How does a small helical protein get a grip on a surface made largely of loops, where greasy side chains lie among charged groups and exposed backbone? It has to cover the nonpolar parts without stranding polar groups that would otherwise be satisfied by water. That is the problem posed by this site on MsrB, a peptide methionine sulfoxide reductase from Teredinibacter turnerae.

Target sequence: MSDHNLKDDDYWRSKLTDEEFRICREKGTEMPFSGKYVDTTEAGTYLCRCCNTPLFKSLAKFDAGCGWPSFFEPLEKGVITEEMDTSLGMVRTEIMCEACGCHLGHVFTDGPQPTGLRYCVNSASIQFEEEKNQS

Starting minibinder, 68 residues in three helices and their loops: GPSKKVSKEERAEFFRLMELAIEKRMEEAKAKGKPKTEQEVMEEIDHEMLVKGLLYRSMMRFLKRLLQ

All structures and binding effects here come from computation, and none has been measured. Each round makes substitutions in the template, the best binder so far. Substituted positions always belong to the binder, and the residues they touch belong to the target.

## Round 1: K4D+R11I

Binder K4, in the opening loop, grazes target D63 and G65, while R11 in helix 1 rests on F33 and forms a salt bridge with D39. The variant is far inferior by the score and cannot be placed reliably on the target. Losing the salt bridge and bringing an acid near D63 could both contribute.

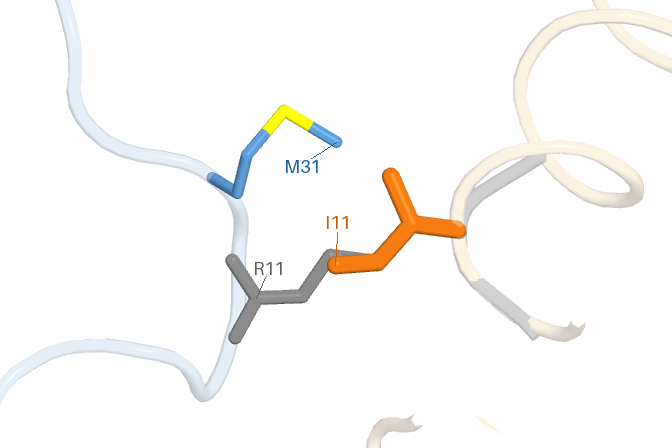
R11I beside target M31, with the old side chain gray, the new one orange and target residues blue. Throughout, dashed lines are the polar contacts of just the one model drawn; only those that persist from model to model count as bonds in the text.

## Round 2: K5M+Q39D

Loop residue K5 lies against target D39, and the binder's Q39, in helix 2, just reaches R22. The score is essentially unchanged, so the template stays. M5 brushes target D63 and the new aspartate finds no steady partner, suggesting that both positions are peripheral.

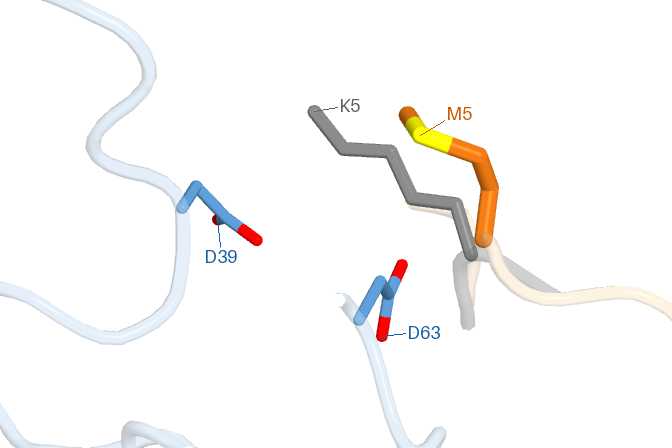
K5M with target D39 and D63.

## Round 3: R11I+E48L

Binder R11, the partner of F33 and D39, is replaced again, now alongside E48, which touches L88 from helix 2. By the score this pair is inferior, and no dependable pose emerges. Two setbacks sharing R11I point toward the salt bridge, which isoleucine cannot make, though neither isolates it.

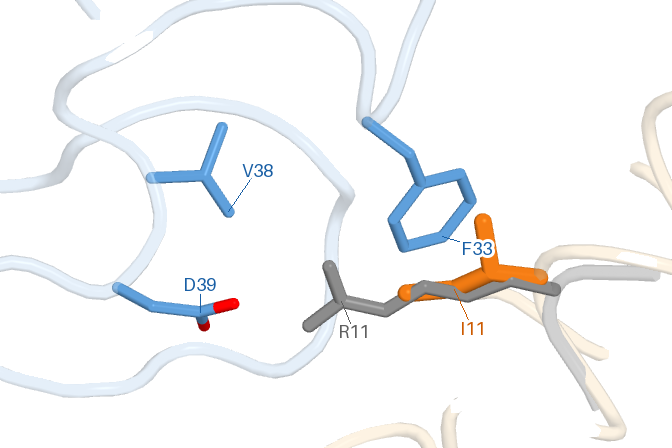
R11I with target F33, V38 and D39.

## Round 4: F14R+G53N

F14 in helix 1 covers target P32 and F33, and the backbone of G53, in the loop after helix 2, hydrogen bonds to R118. The result is probably inferior by the score. The binder sits differently, with R14 on F33 and N53 hydrogen bonding to target D110. Arginine may be a poorer cover for nonpolar rings, or the loop may need glycine's flexibility.

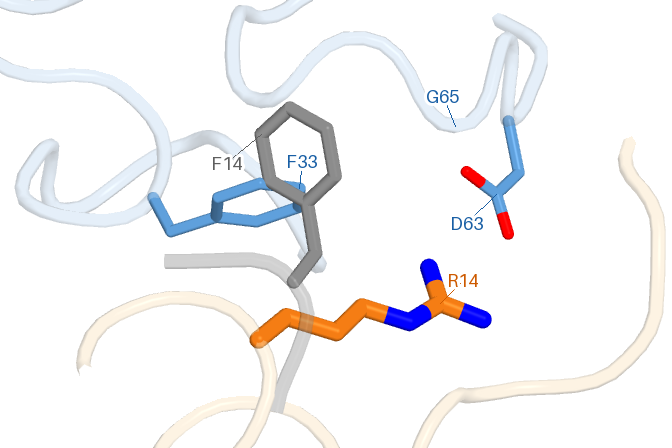
F14R with target F33, D63 and G65.

## Round 5: E43N+L55N

In helix 2, E43 forms a salt bridge with target R22, while loop residue L55 leans on C66. This variant scores level with the template and is set aside. N43 hydrogen bonds to R22 and the backbone of T29, which may make up for the lost charge pair. N55 only skims G65 and C66.

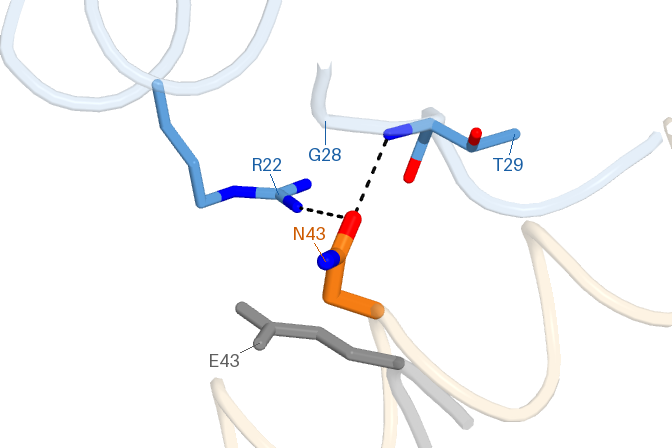
E43N with target R22, G28 and T29.

## Round 6: S3W+Y56L

Near the binder's N terminus, S3 lightly touches D63. Y56 in helix 3 lies on F33 and shares a backbone hydrogen bond with G65. The pair proves far inferior by the score, leaving the pose uncertain. Leucine may fail to replace the aromatic contact, or tryptophan may be too bulky for the opening loop.

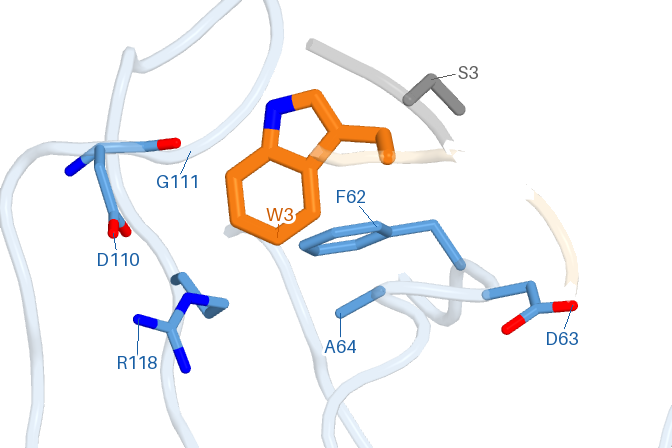
S3W with target F62, D63, A64, D110 and R118.

## Round 7: L55N+M59Q

Binder L55 contacts C66, and M59 in helix 3 nestles against P32 and W68. The score rates this variant inferior, and its placement is unresolved. Since L55N is tolerated in round 5, suspicion falls on M59Q, which offers a polar amide to two largely nonpolar rings.

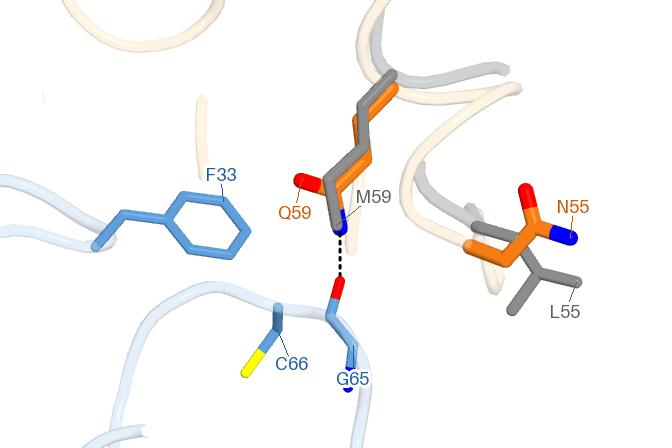
M59Q and L55N with target F33, G65 and C66.

## Round 8: K5H+L55I

Two binder loop residues change: K5, next to target D39, and L55, next to C66. The score hardly moves and the template is kept. H5 hydrogen bonds to D63 and I55 touches G65 and C66, but binder V51 loses its L88 contact and its hydrogen bond to R92. The gains and losses may cancel.

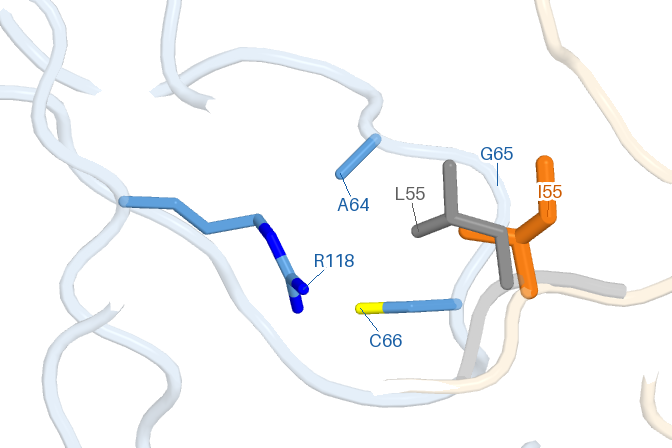
L55I with target A64, G65, C66 and R118.

## Round 9: S3H+E43W

Binder S3 has only a glancing contact with D63, whereas E43 pairs with R22. This combination is far superior by the score and becomes the template.

H3 settles against target A64 and D110 and hydrogen bonds to their backbones, plausibly fastening a loose end of the binder. W43 lies against R22, and an aromatic face can be a good partner for arginine's flat, charged group. The round cannot divide the credit between them.

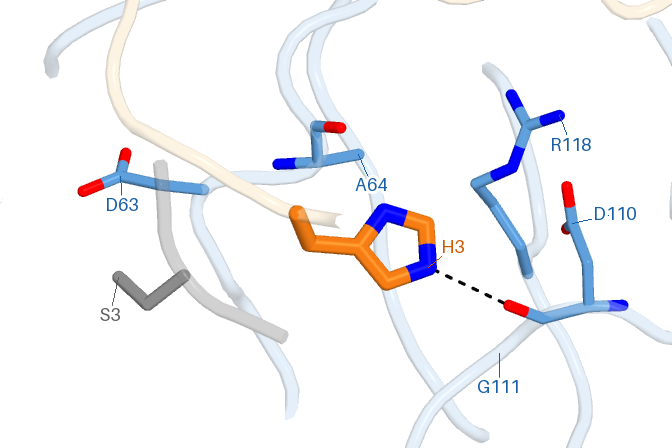
S3H with target D63, A64, D110, G111 and R118.

## Round 10: H3G+L55F

The newly installed H3 holds target A64 and D110, while L55 still meets C66. Replacing both leaves the score about the same, so neither substitution is kept. G3 makes a backbone hydrogen bond with D63, and F55 reaches A64, D110 and R118. The phenyl ring may compensate by covering the patch that histidine vacates.

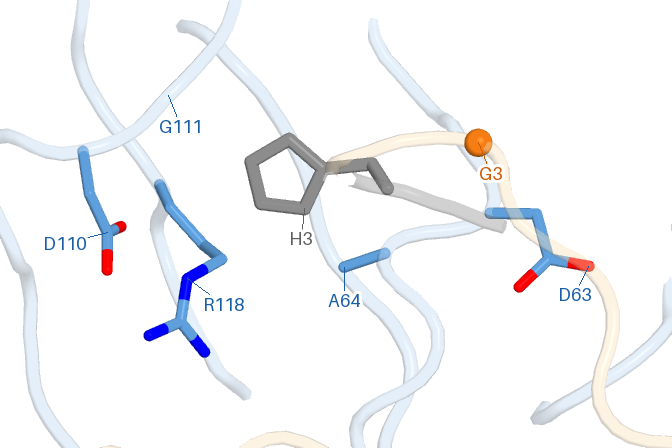
H3G with target D63, A64, D110, G111 and R118.

## Round 11: H3S+V51I

H3, on target A64 and D110, returns to serine. V51 in helix 2 fits against L88 and R92, with its backbone hydrogen bonded to R92. By the score, the variant is far inferior. The binder shifts, S3 has no stable contact, and I51 lands on P32. Losing histidine with nothing to cover its patch may hurt, as may the extra bulk at 51.

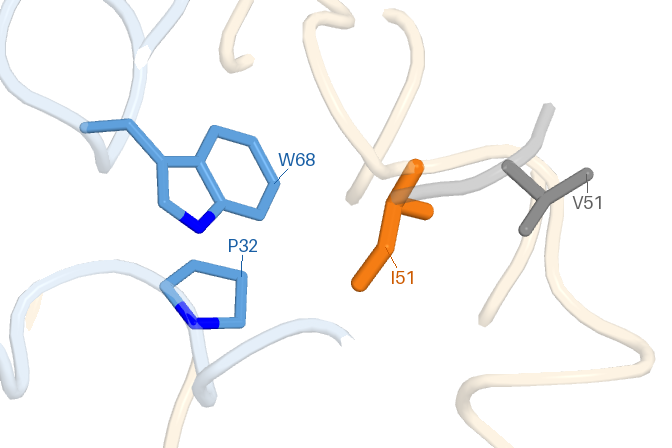
V51I with target P32 and W68.

## Round 12: V51F+L55H

Rings replace binder V51, beside L88 and R92, and L55, beside C66. This design comes out far inferior by the score, with no trustworthy pose. Position 55 has accepted varied side chains, whereas both enlargements of V51 accompany large setbacks, so space around the valine is probably tight.

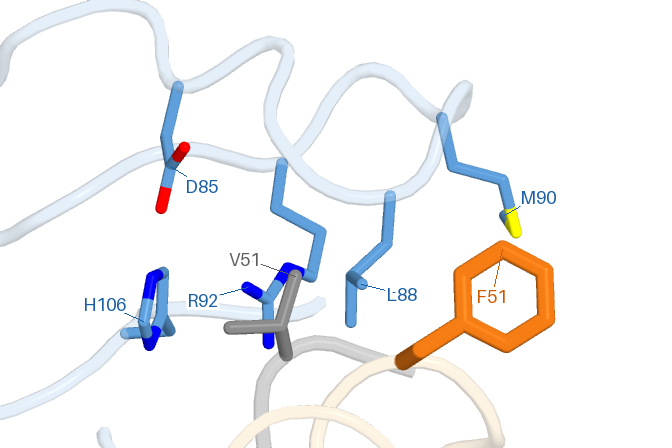
V51F with target D85, L88, M90, R92 and H106.

## Round 13: L50M+L55S

In the current template, L50 of helix 2 sits among target T29, W68 and C120, and L55 touches C66. The variant is slightly superior by the score, and both substitutions carry forward. M50 keeps leucine's partners and adds H106, while S55 merely grazes G65 and C66. Methionine's longer, unbranched chain may fit this recess better, although serine could contribute too.

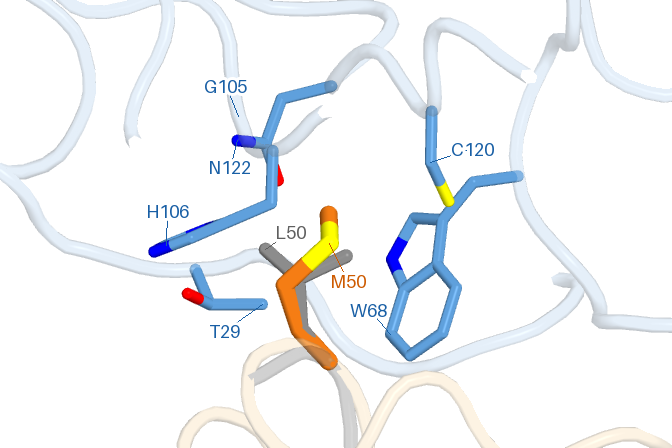
L50M with target T29, W68, G105, H106 and C120.

## Round 14: F15L+E48W

F15 in helix 1 spans target M31 and F33, and E48 rests on L88. The score shows no real difference, leaving the template in place. L15 retains only M31, and W48 gains no partner beyond L88. A smaller hydrophobic residue seems adequate at 15, at least in this pairing.

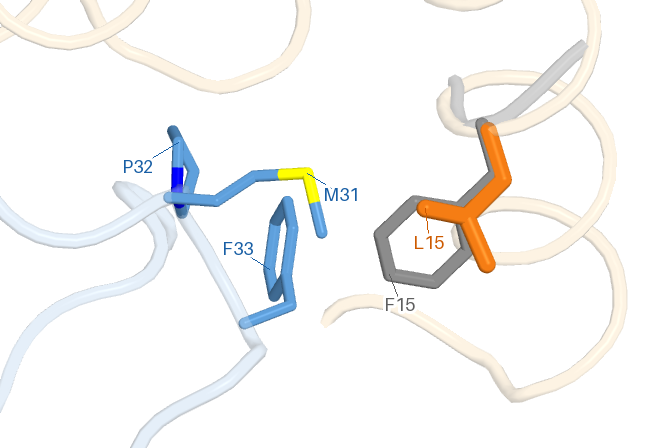
F15L with target M31, P32 and F33.

## Round 15: F15R+D46K

Positive charges replace F15, on target M31 and F33, and helix 2 residue D46, which lies along T29, E30 and M31. The outcome is far inferior by the score, and the binder finds no convincing position. Arginine may carry too much charge for the greasy patch, and lysine may crowd the target loop despite the nearby acid E30.

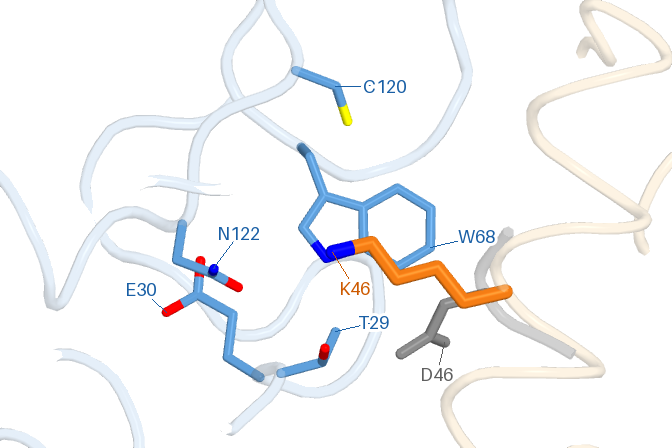
D46K with target T29, E30, W68, C120 and N122.

## Round 16: W43E+M50L

Two binder residues revert to their starting identities: W43, against R22, and M50, against T29, W68, H106 and C120. Relative to the template this is far inferior by the score, with no reliable pose. H3 is still present, so it appears unable to hold this design in place without one or both of those helix 2 side chains.

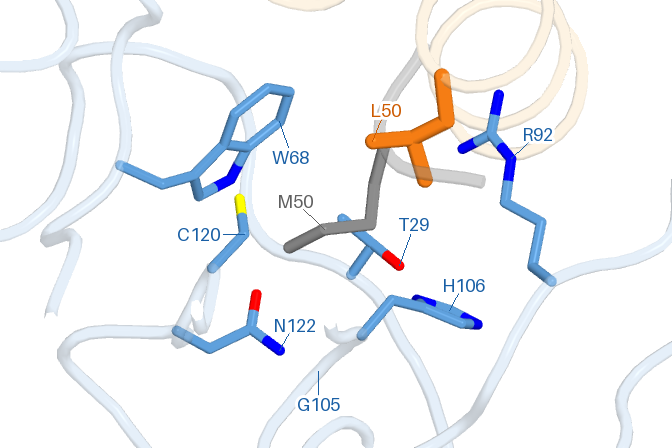
M50L with target T29, W68, H106 and C120.

## Round 17: D46S+K52M

Binder D46 presses against T29, E30 and M31, and K52, at the end of helix 2, touches M90. The pair is superior by the score and becomes the new template.

S46 makes only light contacts, while M52 keeps M90 and adds a backbone hydrogen bond to R92. Elsewhere, binder M50 loses H106 and M59 trades W68 for F33. Removing an acid near E30 may ease repulsion, and methionine may suit nonpolar M90 better than lysine does, but neither effect is tested alone.

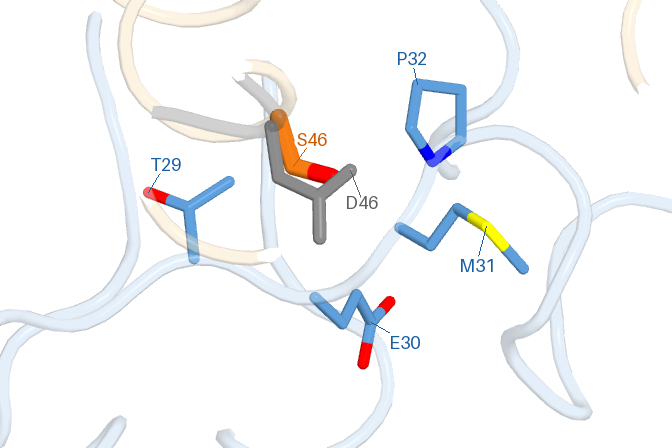
D46S with target T29, E30, M31 and P32.

## Round 18: F14K+S55Q

Binder F14 covers P32 and F33, whereas S55 scarcely reaches G65. The score marks this variant as far inferior. It adopts another pose, in which K14 touches F33 alone and Q55 has no lasting partner. As in round 4, a positive side chain at 14 goes with losing P32, suggesting that the phenyl ring helps orient the binder.

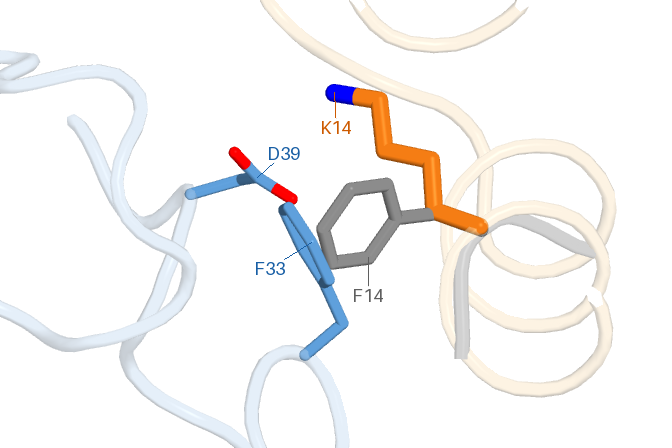
F14K with target F33 and D39.

## Round 19: W43H+H47D

On helix 2, W43 lies against target R22, and H47 touches and hydrogen bonds to T29. The score is about even, so the template stands. H43 contacts R22 and hydrogen bonds to it, while D47 bonds to both the side chain and backbone of T29. These partners can apparently be satisfied in more than one way.

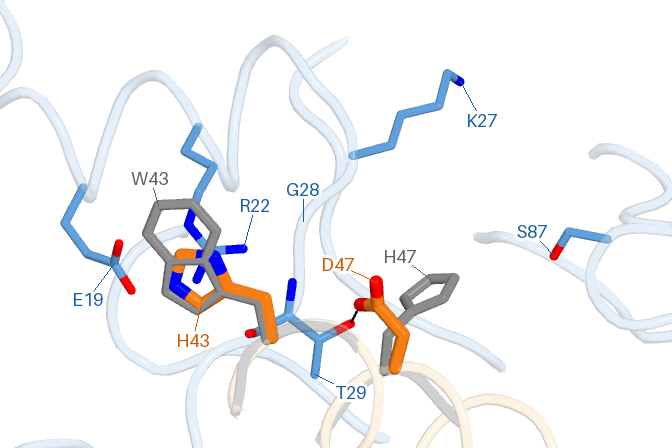
H47D and W43H with target E19, R22, K27, G28 and T29.

## What this target wants

The best design is the one from round 17. It carries S3H+E43W+D46S+L50M+K52M+L55S, is far superior to the start by the score, and has a confidently predicted interface.

Final sequence: GPHKKVSKEERAEFFRLMELAIEKRMEEAKAKGKPKTEQEVMWEISHEMMVMGLSYRSMMRFLKRLLQ

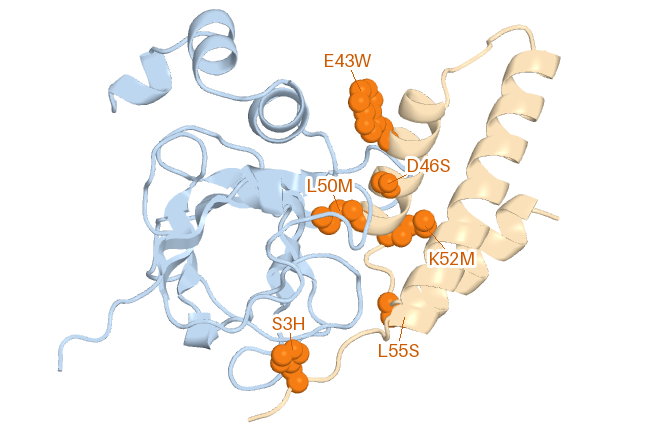
The final complex, with the target pale blue, the binder pale orange and side chains that differ from the start as orange spheres.

The predictions favor a nonpolar cover over target M31, P32 and F33, supplied by binder V6, F14, F15, M18, M42, M49, Y56 and M59, with R11 pairing with target D39 at its edge. They support keeping the aromatic rings at 14 and 56, while leucine can serve at 15.

Along helix 2, the favored design has a small neutral residue at 46, a flexible methionine at 50 reaching target W68 and C120, a compact valine at 51, and methionine at 52 against target M90. Backbone hydrogen bonds tie binder 51 and 52 to R92, G53 to R118, and Y56 to G65. Histidine at 3 and tryptophan at 43 are favored as a pair, though each can be replaced in the right company, and positions 5 and 55 look permissive.

The changes to avoid, as far as paired substitutions can show, are removing the arginine at 11, enlarging 51, putting lysine at 46, and placing charged or polar groups at 14, 15 or 59. Each accompanies weaker predicted binding.